# Fitting a helical minibinder to a NifU-like protein

The surface this binder covers has three main parts: an N-terminal stretch that mixes hydrophobic and charged side chains, a pair of cysteine-bearing loops, and the start of a helix where a phenylalanine and an arginine flank exposed backbone. It belongs to the NIF system FeS cluster assembly NifU N-terminal domain-containing protein from Alphaproteobacteria.

Target sequence: MLDDIYNRRILELAADIPRLGRLDAPDASATAHSKLCGSTVTVDLSVKDGTVTDFAHEVKACALGQASSSLMARHVVGAKADELREVRDTVRRMLKENGPAPQGEWADLAVLEPVRDFKARHASTLLTFDAVVNALDQVAAKAQAAE

The binder has 82 residues and meets this surface with its first two helices and the loop between them.

Starting binder sequence: NPPTPSQRRIAIFIFNQLVKEVKEKIEYQKKNPDIPKEDVKEFFSEDLVILKKFLKYLDDDHLKIYEKTKKEIEEFIKNYKN

This is the structural model for those sequences.
């Protein structure tokens, strides 16, 4: 069998990333960057009533960052902001604290579980989740300021 | 059991991709030496662990590539921020 973190499924996800590009008028944009490998992920979000209605991203990352971004793009539209914050926290705990993999709509993220053993890979694997949460925080901050 | 031809083709592809990524990361770090040497060293030691796991599916030519890649990493670390 091949290595746990670099397998056929990871390669398939990295080779077929949905929603590449930019939105014309996103509600927020955010970029996450890894100082170790130089990977960047930039996400654009449109949000209505706490739900993501549109998503686009630019991904300049290694295979794990590409696979993570691919998984995000396959599930993010239709997700609630609080759901996405919990998914990011769950993935972080899965990698850093030996926590369980996400379930339900996000169960495909279990393919990333073996990355827990490679601490230097955690940051690049988390880029898309960090960028999405950052963009959602911007949306929330704008909504609060407009009150 | 020995690897199947399909397993070997996939292993070759992944190995070559990882070697390419190592070279790209070395070039990035040369231009952006902003993190501690210890973190850079740990980062590349993980690459070597992963590459070594694939050698059991691969031949002596890939062992030579692994050893060359290891030497390239060691030389880069030796000269980091020098």
């Amino acid at each position: 069998m091949l290595d746990d973190i670099y397998n056929r499924r990871i390669l398939e996800l990295a080779a077929d990333i949905p929603r590449l590009g930019r939105l014309d008028a996103p509600d927020a944009s955010a970029t996450a960057h890894s100082k170790l490998c130089g990977s960047t992920v930039t996400v654009d979000l449109s949000v209505k009533d706490g739900t993501v209605t549109d998503f686009a991203h630019e991904v300049k990352a290694c295979a794990l960052g590409q696979a993570s971004s691919s998984l995000m793009a396959r599930h993010v539209v239709g997700a609630k902001a609080d759901e996405l914050r919990e998914v990011r926290d769950t993935v972080r705990r899965m990698l850093k604290e030996n926590g369980p993999a996400p379930q339900g709509e996000w169960a495909d993220l279990a393919v990333l579980e073996p990355v827990r053993d490679f601490k230097a890979r955690h940051a690049s694997t988390l880029l898309t989740f960090d960028a999405v949460v950052n963009a959602l925080d911007q949306v929330a901050a704008k909504a609060q300021a407009a009150e | 059991n020995p690897p199947t031809p399909s397993q070997r083709r996939i292993a070759i592809f992944i190995f070559n991709q990882l070697v390419k990524e190592v070279k790209e990361k070395i070039e990035y770090q040369k231009k952006n030496p902003d993190i501690p040497k210890e973190d850079v060293k740990e980062f590349f030691s993980e690459d070597l662990v992963i590459l070594k796991k694939f050698l059991k599916y691969l031949d002596d030519d890939h062992l030579k590539i692994y050893e060359k890649t290891k030497k390239e990493i060691e030389e880069f670390i030796k000269n980091y921020k020098n």

Each round makes one or two substitutions in the best design so far. All structures, and all gains, losses and ties, are computed rather than measured.

## Helix 2 and the target's N-terminal stretch

Round 1 tries E46R, and there is reason to expect that it makes binding much weaker. On helix 2, the binder's E46 rests against the target's F118 and A120, hydrogen bonds to the backbone of K119 and A120, and forms a salt bridge with R121. The arginine variant cannot be placed reliably on the target, so its contacts are unknown, but repulsion from R121 is a plausible cause. E46 stays.

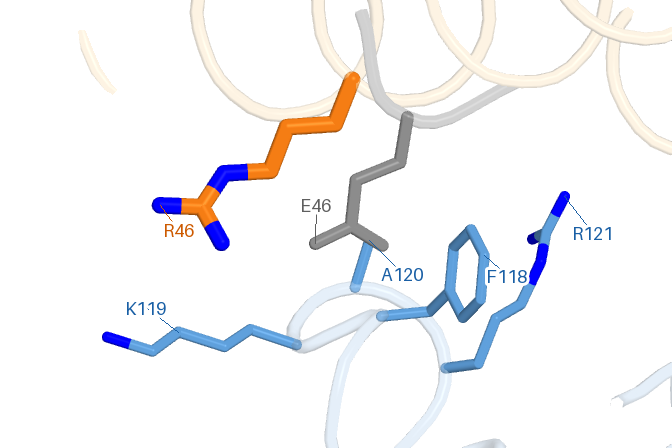
E46R beside target F118, K119, A120 and R121, with the old side chain in gray, the new one in orange and target residues in blue. Throughout, dashed lines are the polar contacts of just the one model drawn; the discussion ignores those that don't recur across predictions.

In round 2, the F54L variant is likely to bind about as well as the best design so far. On helix 2, F54 touches the target's L2 and D3, while the smaller leucine reaches only L2. Either hydrophobic side chain seems adequate, and F54 is retained.

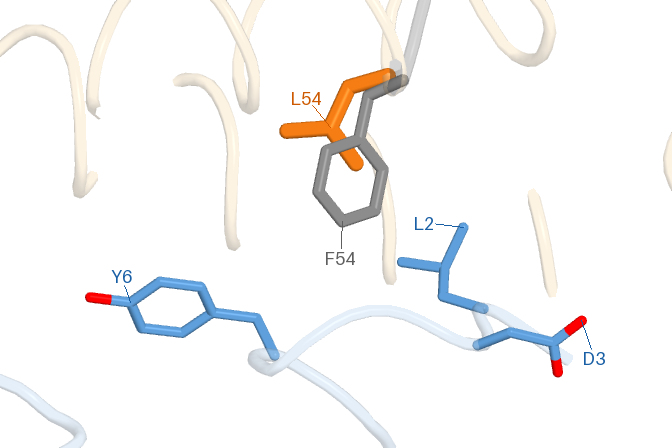
F54L with target L2, D3 and Y6.

Round 3 brings Q29L+K53H, predicted to give a binder equivalent to the best design so far. On helix 1, Q29 hydrogen bonds to the backbone of the target's K35 and L36, whereas leucine only grazes L36. On helix 2, histidine trades a salt bridge with the target's D3 for a hydrogen bond to it and contact with L2. The effects may be small or may cancel, and neither substitution is kept.

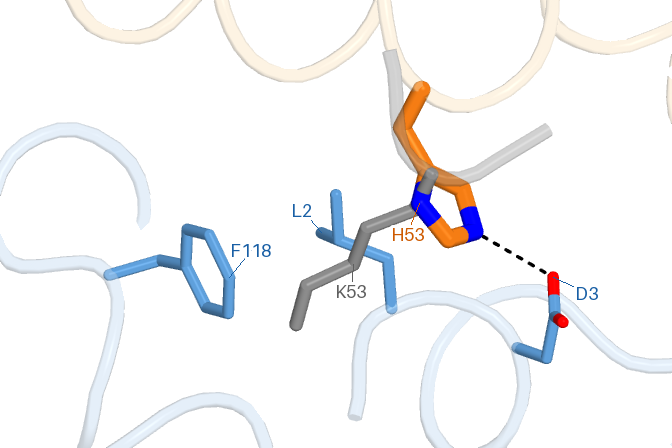
K53H with target L2, D3 and F118.

In round 4, I10D is predicted to render the binder stickier toward the target. I10, early in helix 1, lies against the target's L2. Aspartate instead forms a salt bridge with the target's R8, which suggests that a charge pair is worth more here than the hydrophobic contact. I10D is carried forward.

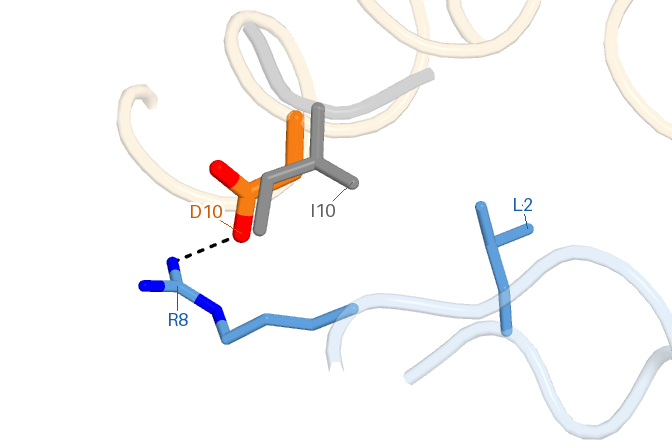
I10D with target L2 and R8.

## Around the target's F118 and R121

For round 5, consider E46D, which is expected to worsen binding. Aspartate keeps the charge, the contact with the target's F118 and the hydrogen bonds to the K119 and A120 backbone. Being one methylene shorter, however, it gives up the packing against A120 and the salt bridge with R121. Reach appears to matter along with charge, so E46 remains.

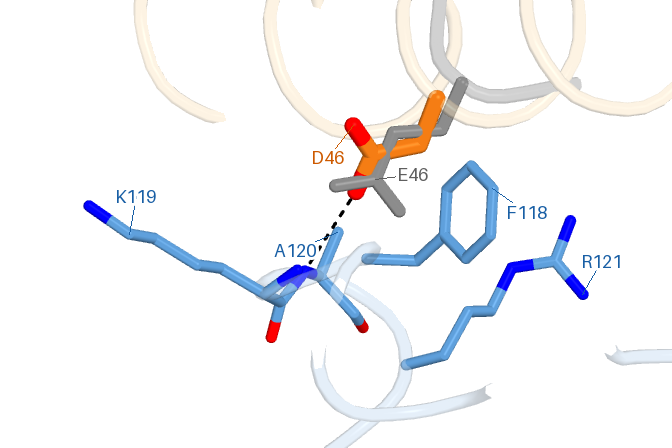
E46D with target F118, K119, A120 and R121.

Round 6 tries F43Y+K53R, both on helix 2, and there is reason to expect stronger binding. Tyrosine keeps the phenylalanine's contacts with the target's L36, C37, A120 and R121. K53, which in the current model only touches the target's D4, becomes an arginine that forms a salt bridge with D4 and leans on F118. The visible change is mostly at position 53, but this round cannot divide the credit. Both substitutions are kept.

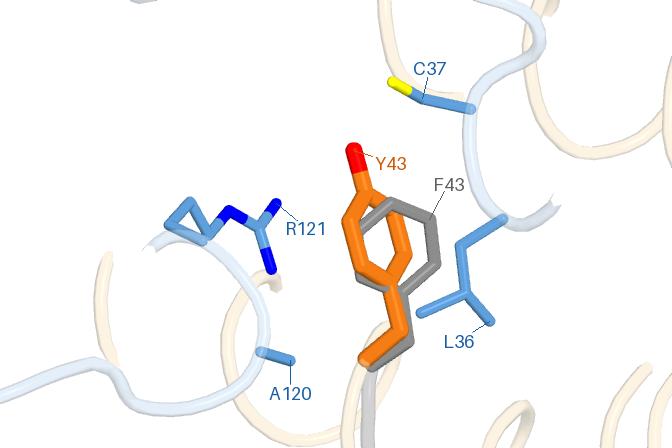
F43Y with target L36, C37, A120 and R121.

In round 7, the I35Y+I50Y variant is likely to bind far less avidly than the best design so far. In the binder's loop, Y35 touches the target's L36 as well as K35. On helix 2, I50 nestles among the target's I5, Y6 and F118, whereas Y50 leaves Y6 and picks up D3. The binder's V49 and R53 also lose touch with F118. A tyrosine may be too bulky for this hydrophobic cluster, although neither substitution is tested alone. Both isoleucines stay.

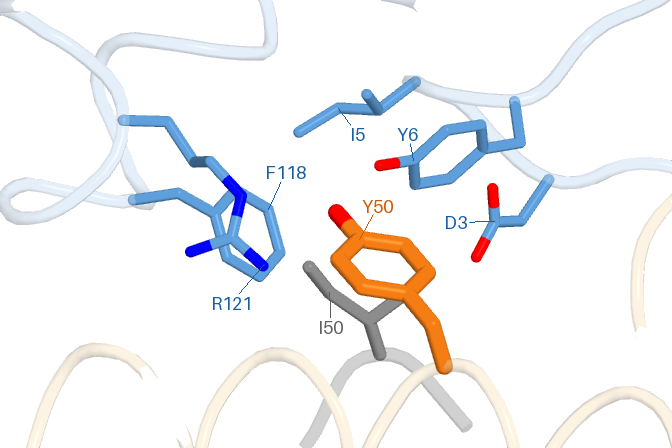
I50Y with target D3, I5, Y6, F118 and R121.

## Both helices and the patch around the target's Y6

Round 8 makes F13A, predicted to yield a binder on a par with the best design so far. F13 on helix 1 lies against the target's L11, and alanine has no lasting contact with the target. The ring apparently contributes little, but with no gain from removing it, F13 stays.

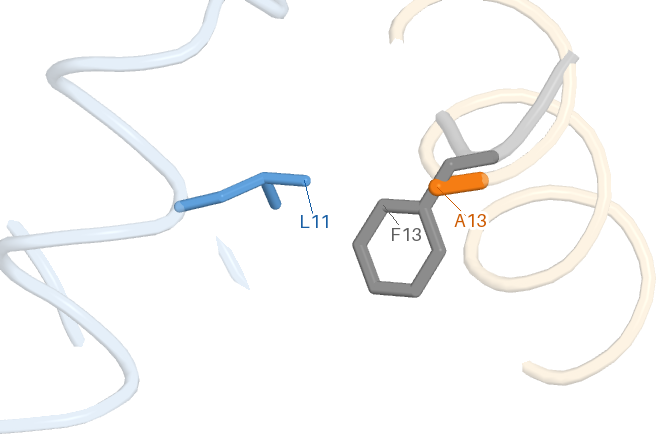
F13A with target L11.

In round 9, D10E leaves the modelled binder no more or less sticky. Glutamate preserves the salt bridge with the target's R8 and adds packing against L2 and R8. Unlike position 46, this site seems content with an acid of either length. D10 is retained.

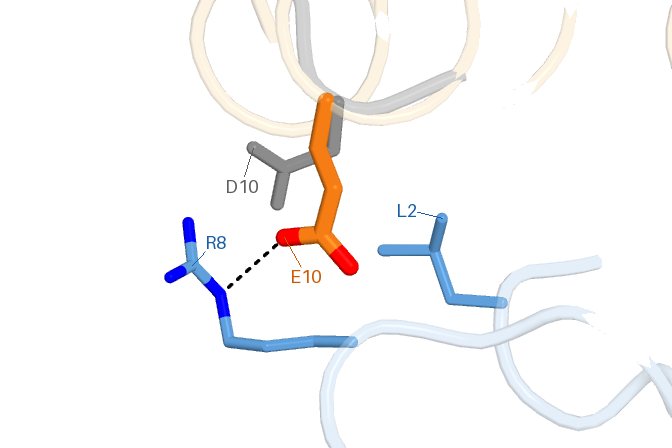
D10E with target L2 and R8.

For round 10, consider E46F, which is predicted to weaken binding. The ring touches the target's I5, Y6, L64, F118 and R121, but cannot make glutamate's hydrogen bonds to the backbone or its salt bridge with R121. Broad hydrophobic contact seems a poor exchange for those polar links, and E46 again stays.

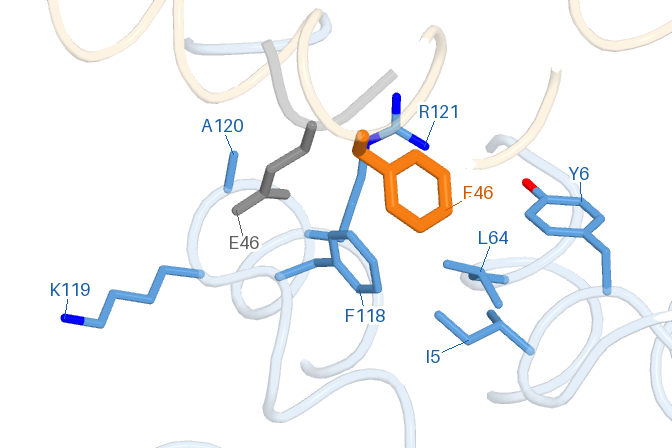
E46F with target I5, Y6, L64 and F118 through R121.

## The target's K35 to G38 loop and the interface edges

Round 11 tries Q29Y+D47S, and there is reason to expect that the pair strengthens binding. Y29 loses glutamine's hydrogen bond to the target's K35 backbone, but keeps the one to L36 and also packs against that residue. On helix 2, S47 replaces a salt bridge to the target's R121 with a hydrogen bond.

Nearby, the binder's K25 and Y28 gain hydrogen bonds to the backbone of the target's C37 and K35, respectively, and K25 no longer sits close to the positive charge of R121. A better fit along the loop may explain the gain, which belongs to the pair. Both substitutions go forward.

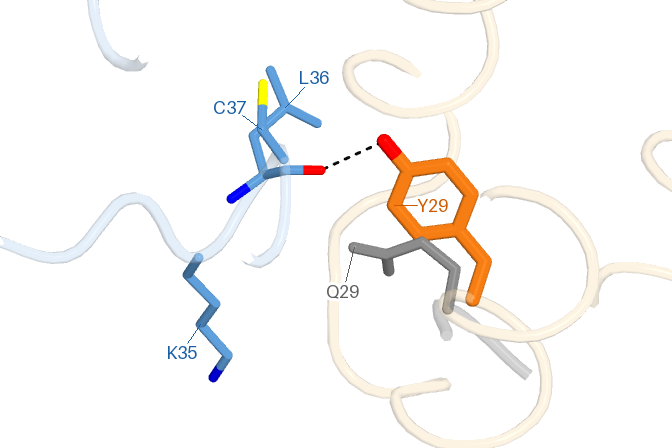
Q29Y with target K35, L36 and C37.

Round 12 returns to F13A in this new background, and the variant is likely to bind about as well as the best design so far. Alanine only brushes the target's L11, where phenylalanine packs against it. This contact again looks dispensable, and the substitution is not adopted.

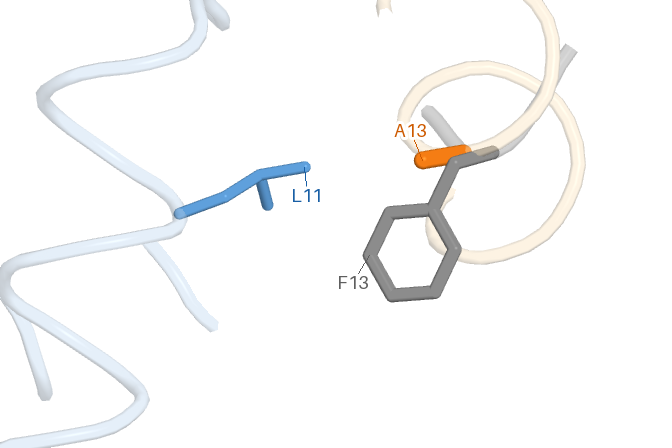
F13A beside target L11.

In round 13, D34Q gives a binder computed to match the best design so far. D34, in the binder's loop, forms a salt bridge with the target's K35, while glutamine finds no stable partner. Salt bridges exposed to water often add little, which may be the case here. D34 stays.

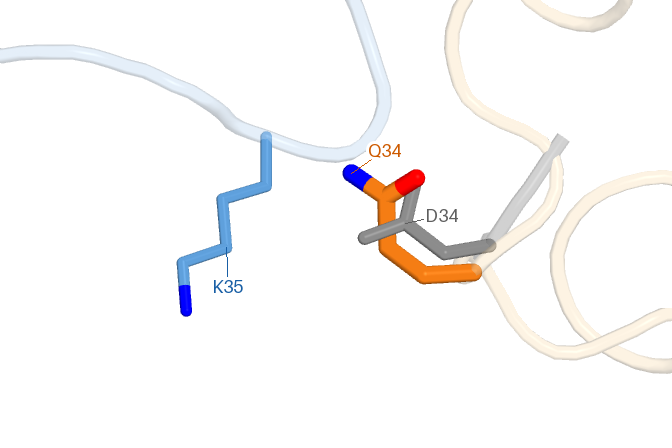
D34Q with target K35.

## From the target's N-terminal stretch to C37

In round 14, I14G is predicted to make the binder stickier. I14 on helix 1 packs against the target's Y6, N7 and L11, while glycine hardly meets Y6 and L11. Its neighbors change too: the binder's Q17 now packs against Y6 and L11, E21 gains a hydrogen bond to Y6, and F13 leaves L11. Glycine usually costs a helix some stability, but removing the branched side chain may let this one settle better around Y6. I14G is carried forward.

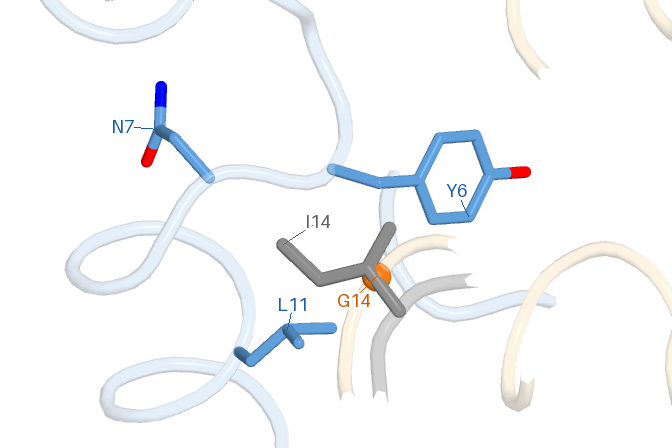
I14G with target Y6, N7 and L11.

For round 15, consider R53K, which is expected to leave binding about where it is. Lysine loses arginine's packing against the target's D4 but keeps the salt bridge. Either positive side chain seems to serve in this background, a further reason not to credit round 6 to arginine alone. R53 remains.

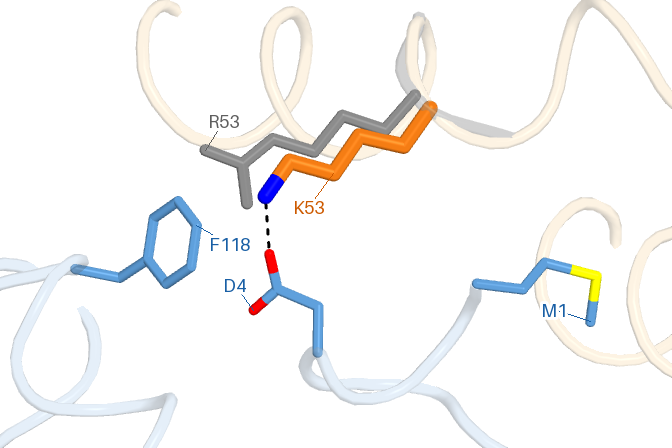
R53K with target M1, D4 and F118.

Round 16 tries L18I, and there is reason to expect neither stronger nor weaker binding. Both isomers pack against the target's Y6 from helix 1, so the exact branching seems unimportant. L18 is retained.

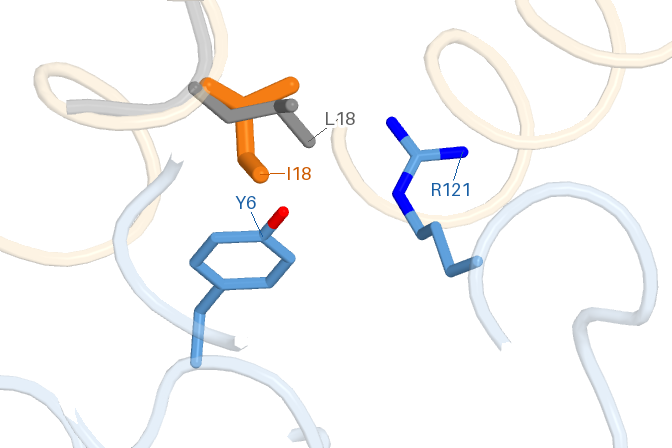
L18I with target Y6 and R121.

In round 17, the K25Q variant is likely to bind about as avidly as the best design so far. Like lysine, glutamine at this helix 1 position touches the target's C37 and hydrogen bonds to its backbone. It adds a bond to the L36 backbone, while the binder's Y43 loses a hydrogen bond to the target's R121 and I50 loses contact with Y6. These changes may offset one another, and K25 stays.

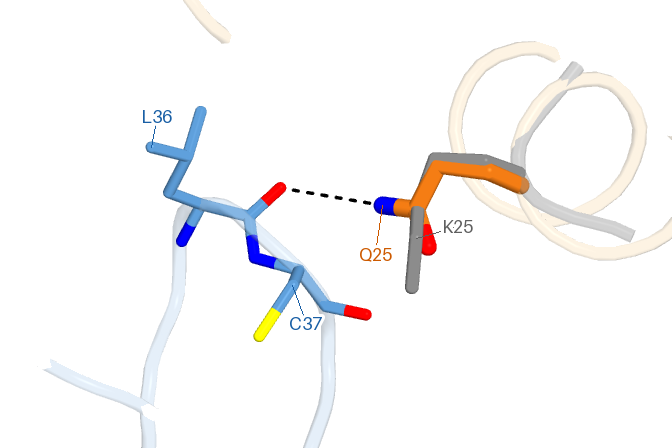
K25Q with target L36 and C37.

## What this surface wants from a binder

The best design overall is the one from round 14, carrying I10D+I14G+Q29Y+F43Y+D47S+K53R. It is predicted to bind far better than the starting design, and its interface is modelled with confidence.

Final binder sequence: NPPTPSQRRDAIFGFNQLVKEVKEKIEYYKKNPDIPKEDVKEYFSESLVILKRFLKYLDDDHLKIYEKTKKEIEEFIKNYKN

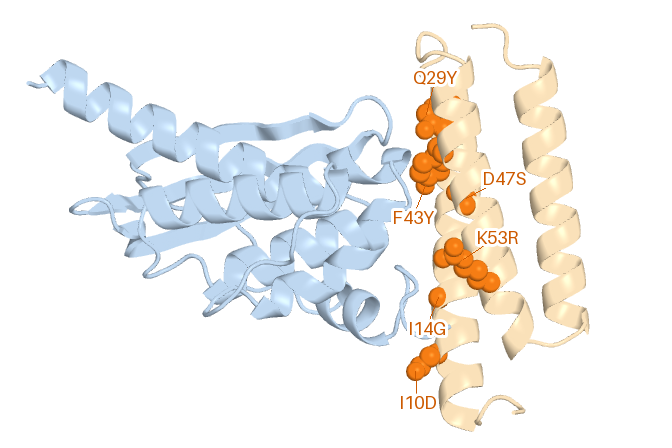
The whole final complex, with the target in pale blue, the binder in pale orange and side chains that differ from the start as orange spheres.

Most clearly, the predictions favor glutamate at binder position 46, where it reaches both the target's K119 and A120 backbone and the charge of R121. A shorter acid or an aromatic ring does worse there, and arginine far worse. They also favor an acid of either length at position 10, facing the target's R8.

Around the target's Y6, the favored arrangement has glycine at binder position 14, with Q17 and E21 making contact, leucine or isoleucine at 18, and isoleucine at 50. The models argue against isoleucine at 14 and strongly against placing tyrosines at 35 and 50 together.

Across the target's K35 to G38 loop and R121, the predictions favor the binder's Y29 paired with S47, with side chains at 25, 28 and 29 that can hydrogen bond to the loop's backbone. Y43 with R53 is also favored as a pair, though lysine at 53 later serves about as well opposite the target's D4. Binder positions 13, 34 and 54 look more forgiving, accepting alanine, glutamine and leucine, respectively, with little change in predicted binding.